# Tuning a Nanobody Against a Phage Protein

Target phage protein: MSKEQIYKLLKAQEYLPGSIRWRHGSLNEHADDMDRVRFTTPEGKSYVIEYHTFLEGHKTFSDVYDIIEIDPAKQMIAG

Starting nanobody: QVQLQESGGGLVQPGGSLRLSCAASGTTVSKNPMGWYRQAPGKERELVASIFPIGALLYAESVEGRFTISRDNVKNTLYLQMNSLKPEDTAMYYCRDNDLNSWGQGTQVTVSS

This is the structural model for those sequences.
Amino acid sequence: MSKEQIYKLLKAQEYLPGSIRWRHGSLNEHADDMDRVRFTTPEGKSYVIEYHTFLEGHKTFSDVYDIIEIDPAKQMIAG
Amino acid sequence: QVQLQESGGGLVQPGGSLRLSCAASGTTVSKNPMGWYRQAPGKERELVASIFPIGALLYAESVEGRFTISRDNVKNTLYLQMNSLKPEDTAMYYCRDNDLNSWGQGTQVTVSS
Repeated sequence: MSKEQIYKLLKAQEYLPGSIRWRHGSLNEHADDMDRVRFTTPEGKSYVIEYHTFLEGHKTFSDVYDIIEIDPAKQMIAG
Repeated sequence: QVQLQESGGGLVQPGGSLRLSCAASGTTVSKNPMGWYRQAPGKERELVASIFPIGALLYAESVEGRFTISRDNVKNTLYLQMNSLKPEDTAMYYCRDNDLNSWGQGTQVTVSS
């Protein structure tokens, strides 16, 4: 699965809090305050999804900044 | 009509294990995205783990390596195996059919000495 396919699946199923937005490739001003979930594809590839959840006005947003392939045993960036 | 019934919660010591079950009717656990969520008092409900029809898995970072989501298509039942339980895991745990936005009634998990 591609990063875009993973993102679309998360957004369609509302797995992250609030309105989910794609910020991949944007400057991440929240790098030291990221939320993370682990996604494992049917092929057994694992990814960490880095997002930041915040309140803006009365609405909650989850901005997805990166989807990083990892080694399942180490939970670290494989590349 | 969809019905989801959670079971298997209880009181357990830190480091202990529990297995939650979610018996489903009116939906098929292998054909819809299914998940476990939890809510502690005064906190927002949060995702714990999810399994997609295609077999992809999703885990919150806080439970990764300790919790395992699975399904039994014959029994039409979703499971959450919870190992190495911590006091922070104390919450009401809910089963959800994400496609139909259907929730169970919840099962309480309490981890304390």

The site combines a target helix (Leu9, Leu10, Gln13), a strand (Arg36 to Thr41) and loop residues Met1, Tyr15 and Pro42. The nanobody's CDR2 lies along the strand, while CDR1 and CDR3 approach Gln13 and Tyr15. Residues are numbered sequentially along each chain, without an antibody numbering scheme.

All structures and effects on binding here are computed by modelling, not measured. Each round mutates the baseline, the best nanobody so far, and is judged against it.

## Round 1: Positions 33 and 99

Nanobody Pro33 in CDR1, which rests against target Gln13 and Tyr15, changes to Phe. Asp99 in CDR3, which grazes Gln13, changes to Thr. The pair is predicted to be harmful, and no reliable binding arrangement emerges. The phenyl ring may be too bulky, though either mutation could be responsible.

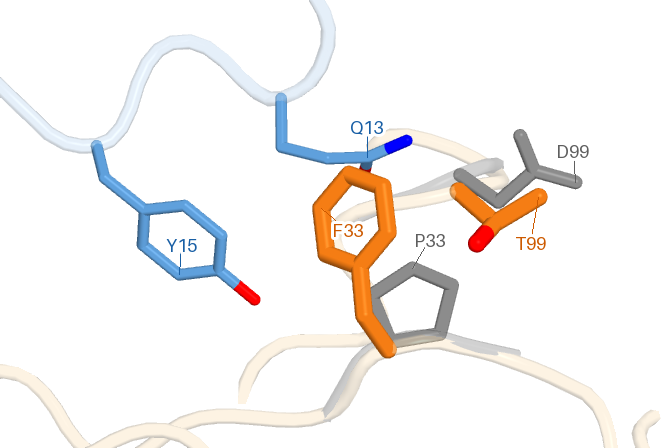
Pro33 to Phe and Asp99 to Thr near target Gln13 and Tyr15, overlaid on the baseline pose, with old side chains gray, new ones orange and target residues blue. The close-ups each come from a single predicted structure, whose polar contacts are dashed; a bond that most other predictions lack is treated as absent in the text.

## Round 2: Positions 54, 57 and 96

The nanobody mutations are Ile54 to Val, Leu57 to Met and Arg96 to Glu. Ile54 touches target Met1 and Pro42, Leu57 shares a backbone hydrogen bond with Thr40, and Arg96 forms a salt bridge with Glu14. The prediction is harmful, with the docking left uncertain. Placing a negative charge near target Glu14 is one plausible cause.

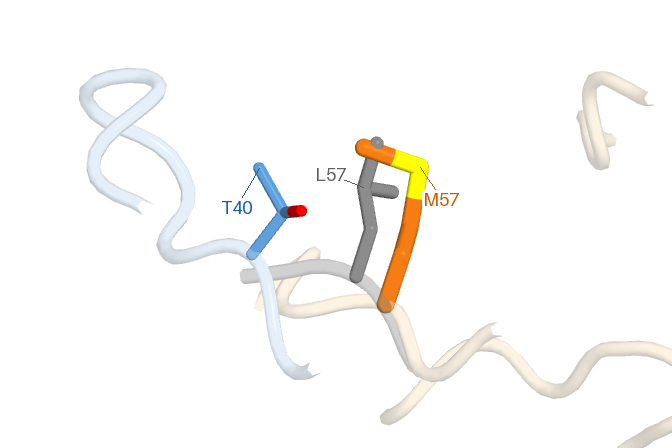
Leu57 to Met beside target Thr40.

## Round 3: Position 58

Nanobody Leu58, nestled among target Leu10, Tyr15, Val37 and Phe39, changes to Ile. This is predicted to be harmful, and the model cannot place the nanobody reliably. Isoleucine is equally hydrophobic but branches nearer the backbone, which may fit less well in this baseline.

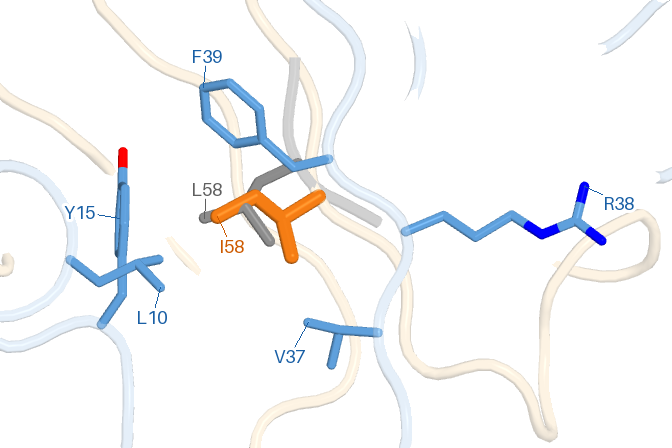
Leu58 to Ile among target Leu10, Tyr15, Val37 and Phe39.

## Round 4: Positions 58 and 99

Nanobody Leu58 changes to Tyr in that hydrophobic patch, and Asp99, at the edge of target Gln13, changes to Lys. Modelling rates the combination harmful and finds no dependable pose. Tyrosine may crowd the patch, but the charge reversal is not tested separately.

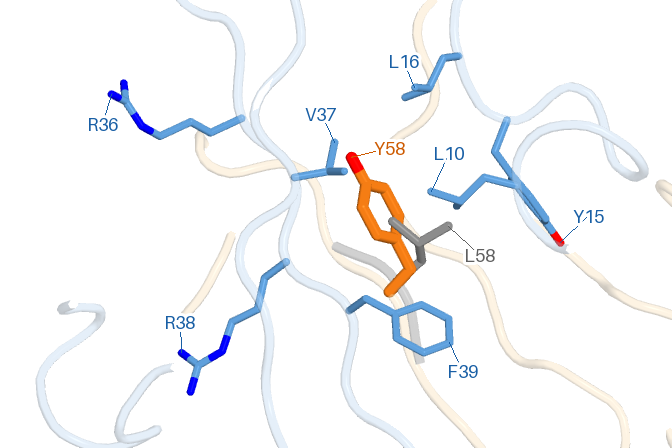
Leu58 to Tyr, overlaid on the baseline pose, near target Leu10, Tyr15, Val37 and Phe39.

## Round 5: Positions 52, 55 and 98

Nanobody Phe52, Gly55 and Asn98 each change to Leu. Phe52 lies against target Leu9, Tyr15 and Phe39, and Gly55 brushes Pro42. Asn98 touches Tyr15 and hydrogen-bonds to the Gln13 backbone. A harmful effect is predicted, with no settled pose. Losing an aromatic ring, a flexible glycine or a polar contact could each contribute.

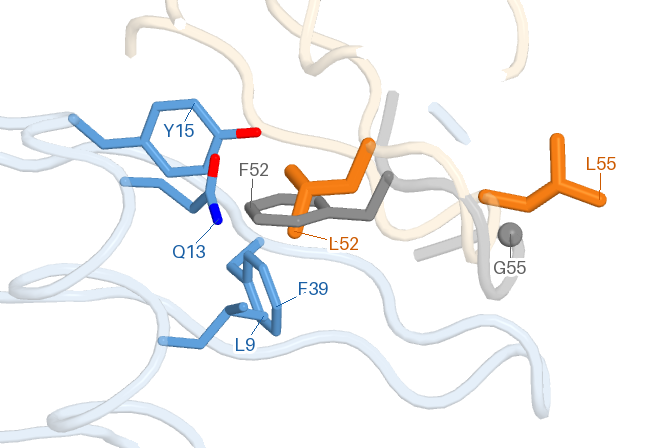
Phe52 to Leu and Gly55 to Leu, with target Leu9, Gln13, Tyr15 and Phe39.

## Round 6: Position 58

Nanobody Leu58, in the patch around target Val37 and Phe39, changes to Pro. The mutation is predicted to be harmful and leaves the pose unresolved. Proline has less reach and may distort the backbone between residues 57 and 59, both of which bond to the target strand.

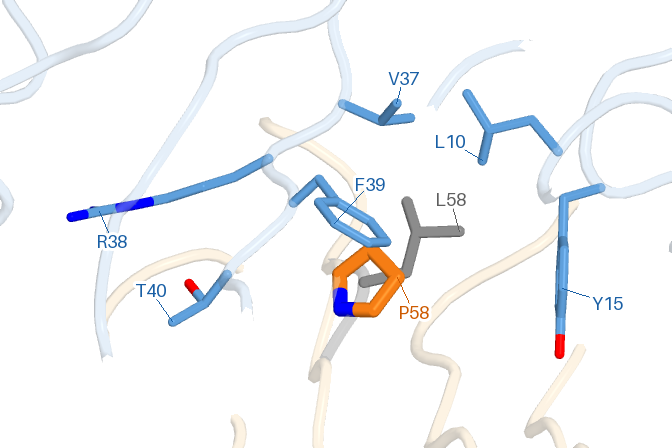
Leu58 to Pro, overlaid on the baseline pose, near target Tyr15, Val37 and Phe39.

## Round 7: Position 52

Nanobody Phe52, which contacts target Leu9, Tyr15 and Phe39, changes to Ile. The computed effect is harmful, and the complex cannot be modelled with confidence. Hydrophobicity alone seems insufficient: a broad, flat ring probably fits the two target aromatics better.

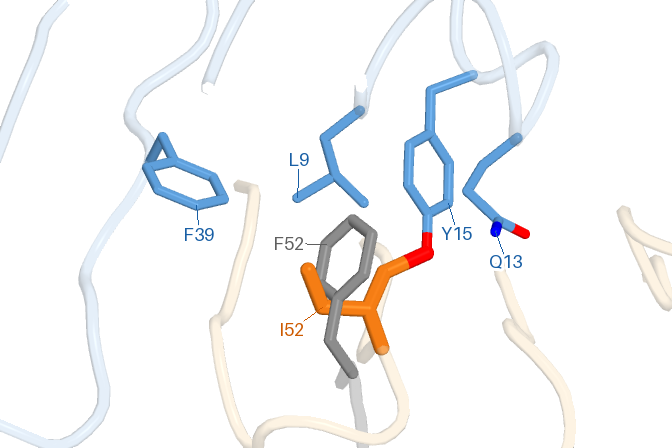
Phe52 to Ile beside target Leu9, Tyr15 and Phe39.

## Round 8: Positions 28, 31 and 99

In the nanobody, Thr28 changes to Leu, Lys31 to Arg and Asp99 to Thr. The two CDR1 residues make no lasting target contact, and Asp99 only skims Gln13. The set is predicted to be harmful, with uncertain docking. These sparse contacts do not explain why.

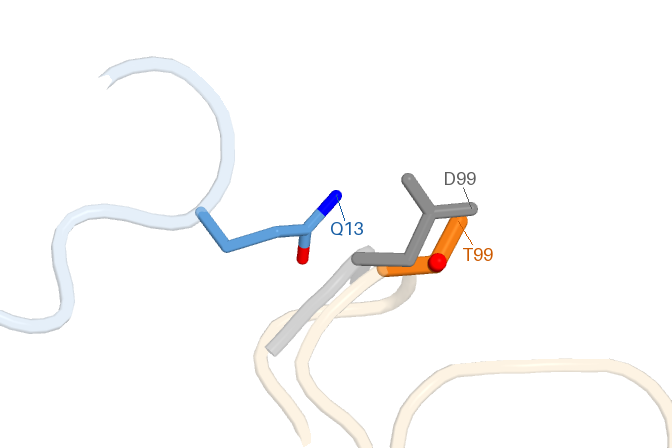
Asp99 to Thr near target Gln13.

## Round 9: Positions 33 and 50

Nanobody Pro33 changes to Arg and Ser50 to Gln. Both original residues sit against target Tyr15, and Pro33 also meets Gln13. The pair comes out as harmful in the prediction, without a trustworthy pose. Two longer side chains may overfill the space around Tyr15.

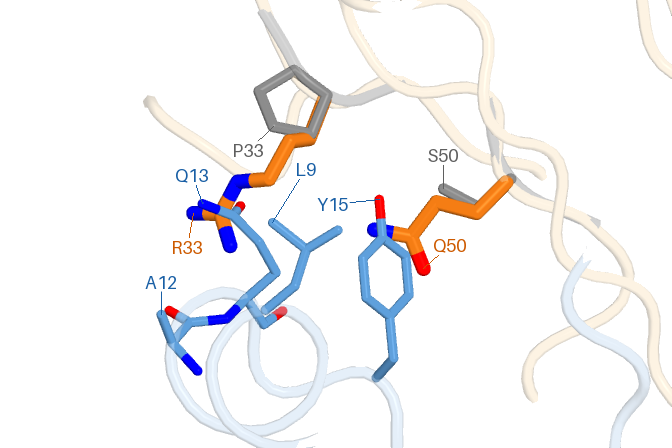
Pro33 to Arg and Ser50 to Gln, overlaid on the baseline pose, near target Gln13 and Tyr15.

## Round 10: Positions 34, 52 and 56

The nanobody receives Met34 to Lys, Phe52 to Tyr and Ala56 to Asn. Met34 grazes target Tyr15, Phe52 meets Leu9, Tyr15 and Phe39, and Ala56 touches Phe39 and Pro42. Together these are predicted to be harmful, and no clear pose results. Added polarity may suit this oily surface poorly, and Lys34 could disturb the nanobody's core.

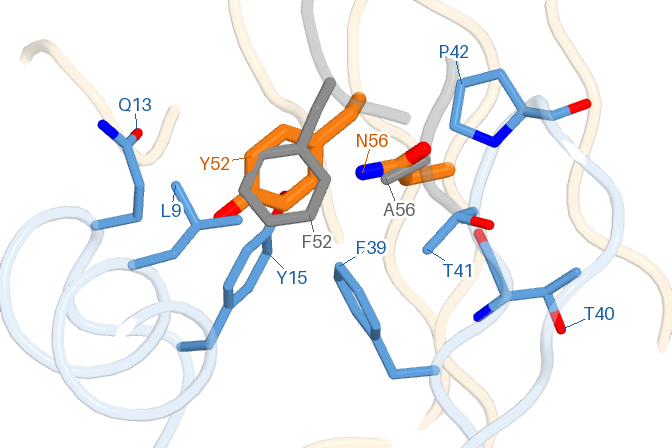
Phe52 to Tyr and Ala56 to Asn near target Leu9, Tyr15, Phe39 and Pro42.

## Round 11: Position 96

Nanobody Arg96, the salt-bridge partner of target Glu14, changes to Ser. Modelling finds this harmful and no longer docks the nanobody reliably. Neither serine nor round 2's glutamate can pair with Glu14, suggesting that the positive charge matters in this baseline.

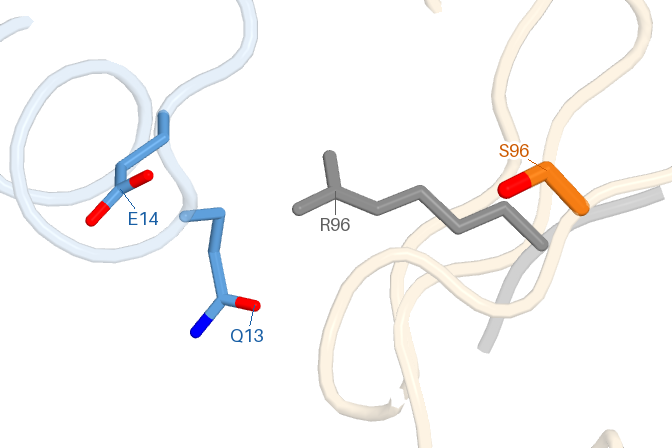
Arg96 to Ser near target Gln13 and Glu14.

## Round 12: Positions 56 and 57

Nanobody Ala56, against target Phe39 and Pro42, changes to Leu. Leu57, backbone-bonded to Thr40, changes to Tyr. The predicted result is harmful, with the pose in doubt. Extra bulk may hold CDR2 away from the strand.

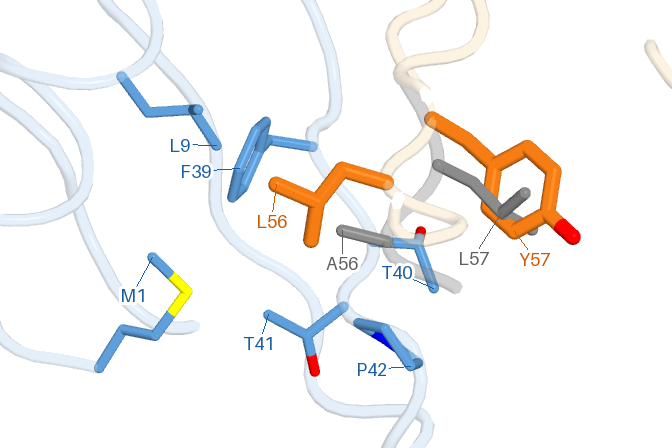
Ala56 to Leu and Leu57 to Tyr along target Phe39, Thr40 and Pro42.

## Round 13: Position 59

Nanobody Tyr59, which shares a backbone hydrogen bond with target Arg38, changes to Asp. This is predicted to be helpful. Asp59 keeps the backbone bond, lies against Arg38 and forms a salt bridge with it. The likely benefit is a complementary charge where the backbones already pair. Asp59 joins the baseline.

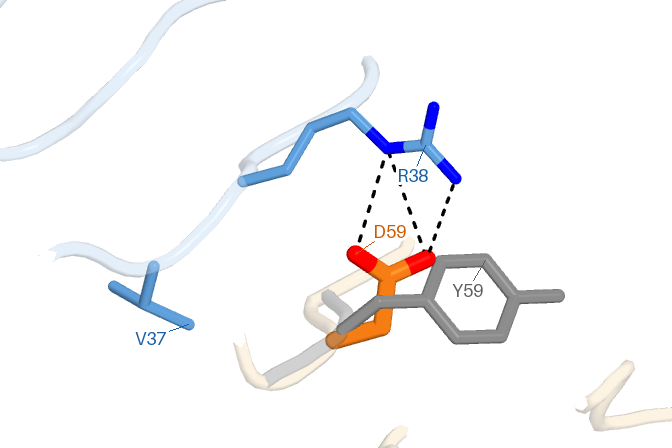
Tyr59 to Asp beside target Val37 and Arg38.

## Round 14: Positions 33, 58 and 99

Nanobody Pro33 changes to Leu, Leu58 to Ile and Asp99 to Gln. Pro33 touches target Gln13 and Tyr15, Leu58 occupies the Leu10, Tyr15, Val37 and Phe39 patch, and Asp99 brushes Gln13. The computed effect is helpful, and all three carry forward.

Leu33 contacts only Tyr15, Ile58 keeps its patch except for Leu10, and Gln99 still grazes Gln13. Nanobody Ser50 gains a hydrogen bond to Tyr15, while Asn98 loses its contacts. Repacking around Tyr15 may explain the gain, but no single mutation can be credited. Ile58 alone is predicted to be harmful in round 3, so either its context matters or its partners outweigh its cost.

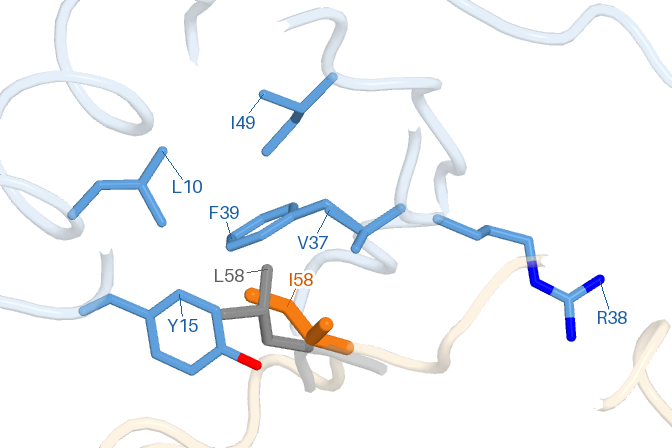
Leu58 to Ile with target Leu10, Tyr15, Val37 and Phe39.

## Round 15: Positions 33 and 98

Nanobody Leu33, resting on target Tyr15, changes to Thr. Asn98, now without a stable contact, changes to Asp. The pair is predicted to be helpful and enters the baseline. Thr33 stays against Tyr15 and adds a hydrogen bond to Gln13. Asp98 just reaches Tyr15, which nanobody Leu47 no longer touches. Threonine's mix of hydroxyl and methyl groups plausibly suits this spot, although Asp98 may contribute.

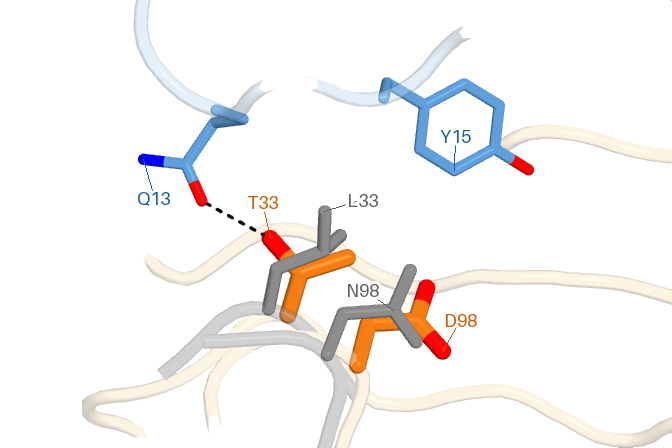
Leu33 to Thr and Asn98 to Asp near target Gln13 and Tyr15.

## Round 16: Positions 52, 57 and 59

The nanobody mutations are Phe52 to Pro, Leu57 to Lys and Asp59 to Asn. Phe52 now contacts target Leu9, Gln13, Tyr15 and Phe39, Leu57 bonds to the Thr40 backbone, and Asp59 pairs with Arg38. The prediction is strongly harmful, and no reliable pose remains. Removing both the aromatic ring and the negative charge probably undermines two anchors at once.

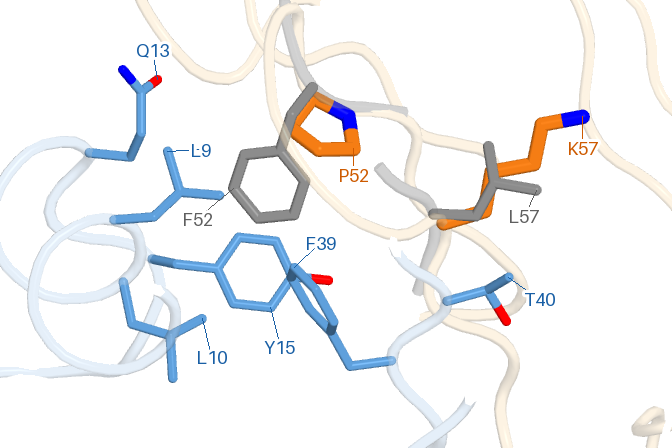
Phe52 to Pro and Leu57 to Lys, overlaid on the baseline pose, near target Leu9, Tyr15, Phe39 and Thr40.

## Round 17: Positions 33 and 59

Nanobody Thr33 returns to Pro and Asp59 to Tyr. Thr33 hydrogen-bonds to target Gln13 and touches Tyr15, while Asp59 holds Arg38. This is predicted to be very harmful, leaving the docking uncertain. Proline lacks the hydroxyl and tyrosine the charge, so losing both polar links is the likely cause.

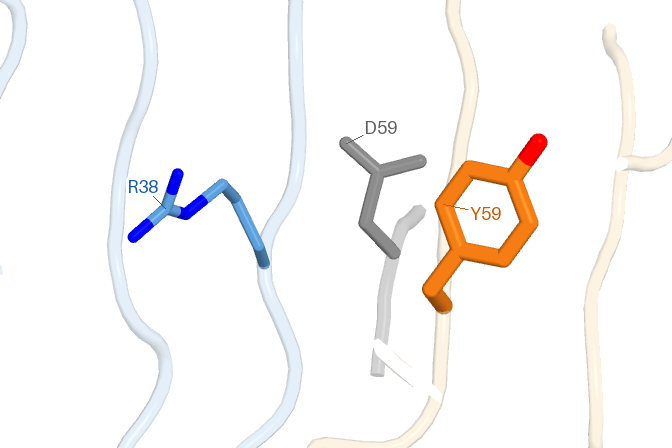
Asp59 to Tyr beside target Arg38.

## Round 18: Position 33

Nanobody Thr33, which bonds to target Gln13 and rests on Tyr15, changes to Ser. Modelling rates this strongly harmful. Ser33 touches both residues but makes no hydrogen bond to Gln13, and the pose shifts. Nanobody Asp98 settles against Tyr15, but Ser50 loses its hydrogen bond there, and Ile54 loses Met1 and Leu9. Threonine's methyl group probably orients the hydroxyl and steadies the surrounding packing.

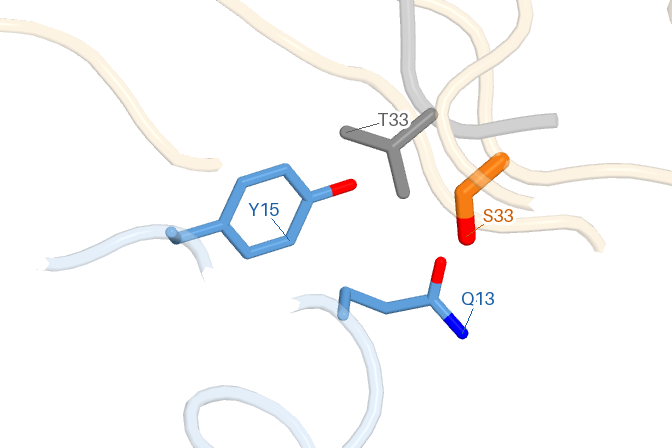
Thr33 to Ser near target Gln13 and Tyr15.

## What this target wants

The best design is the round 15 baseline, carrying Thr33, Ile58, Asp59, Asp98 and Gln99. Its predicted binding is far better than that of the start, and its interface is modelled with confidence.

Final nanobody: QVQLQESGGGLVQPGGSLRLSCAASGTTVSKNTMGWYRQAPGKERELVASIFPIGALIDAESVEGRFTISRDNVKNTLYLQMNSLKPEDTAMYYCRDDQLNSWGQGTQVTVSS

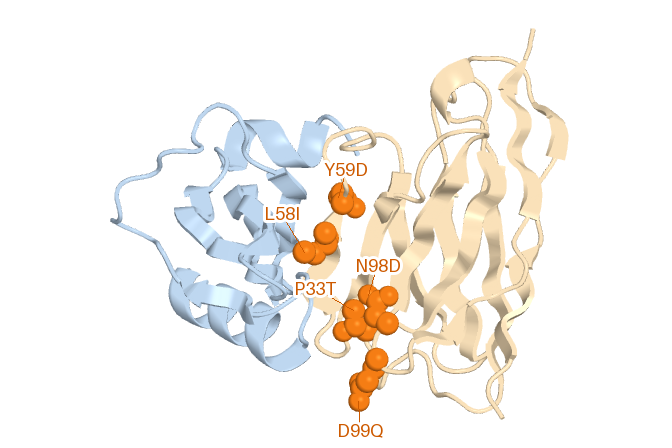
The final complex, with the target pale blue, the nanobody pale orange and side chains that differ from the start as orange spheres.

The predictions favor a CDR2 that pairs its backbone with the target strand through positions 57 and 59, with a negatively charged Asp59 facing target Arg38. They favor nanobody Phe52 and an aliphatic residue at 58 against the hydrophobic surface around target Tyr15 and Phe39, flanked by Ile54 and a small Ala56. Near target Gln13 and Tyr15, they favor compact hydrogen-bonding side chains: Thr33 and Ser50.

The clearest changes to avoid, each predicted to be harmful alone in the baseline tested, are Ile at 52, Pro at 58, Ser at 33 and Ser in place of Arg96. Large aromatic or charged residues at 33, and extra bulk at 50 or 56 to 58, are also disfavored, though that evidence comes only from combined mutations.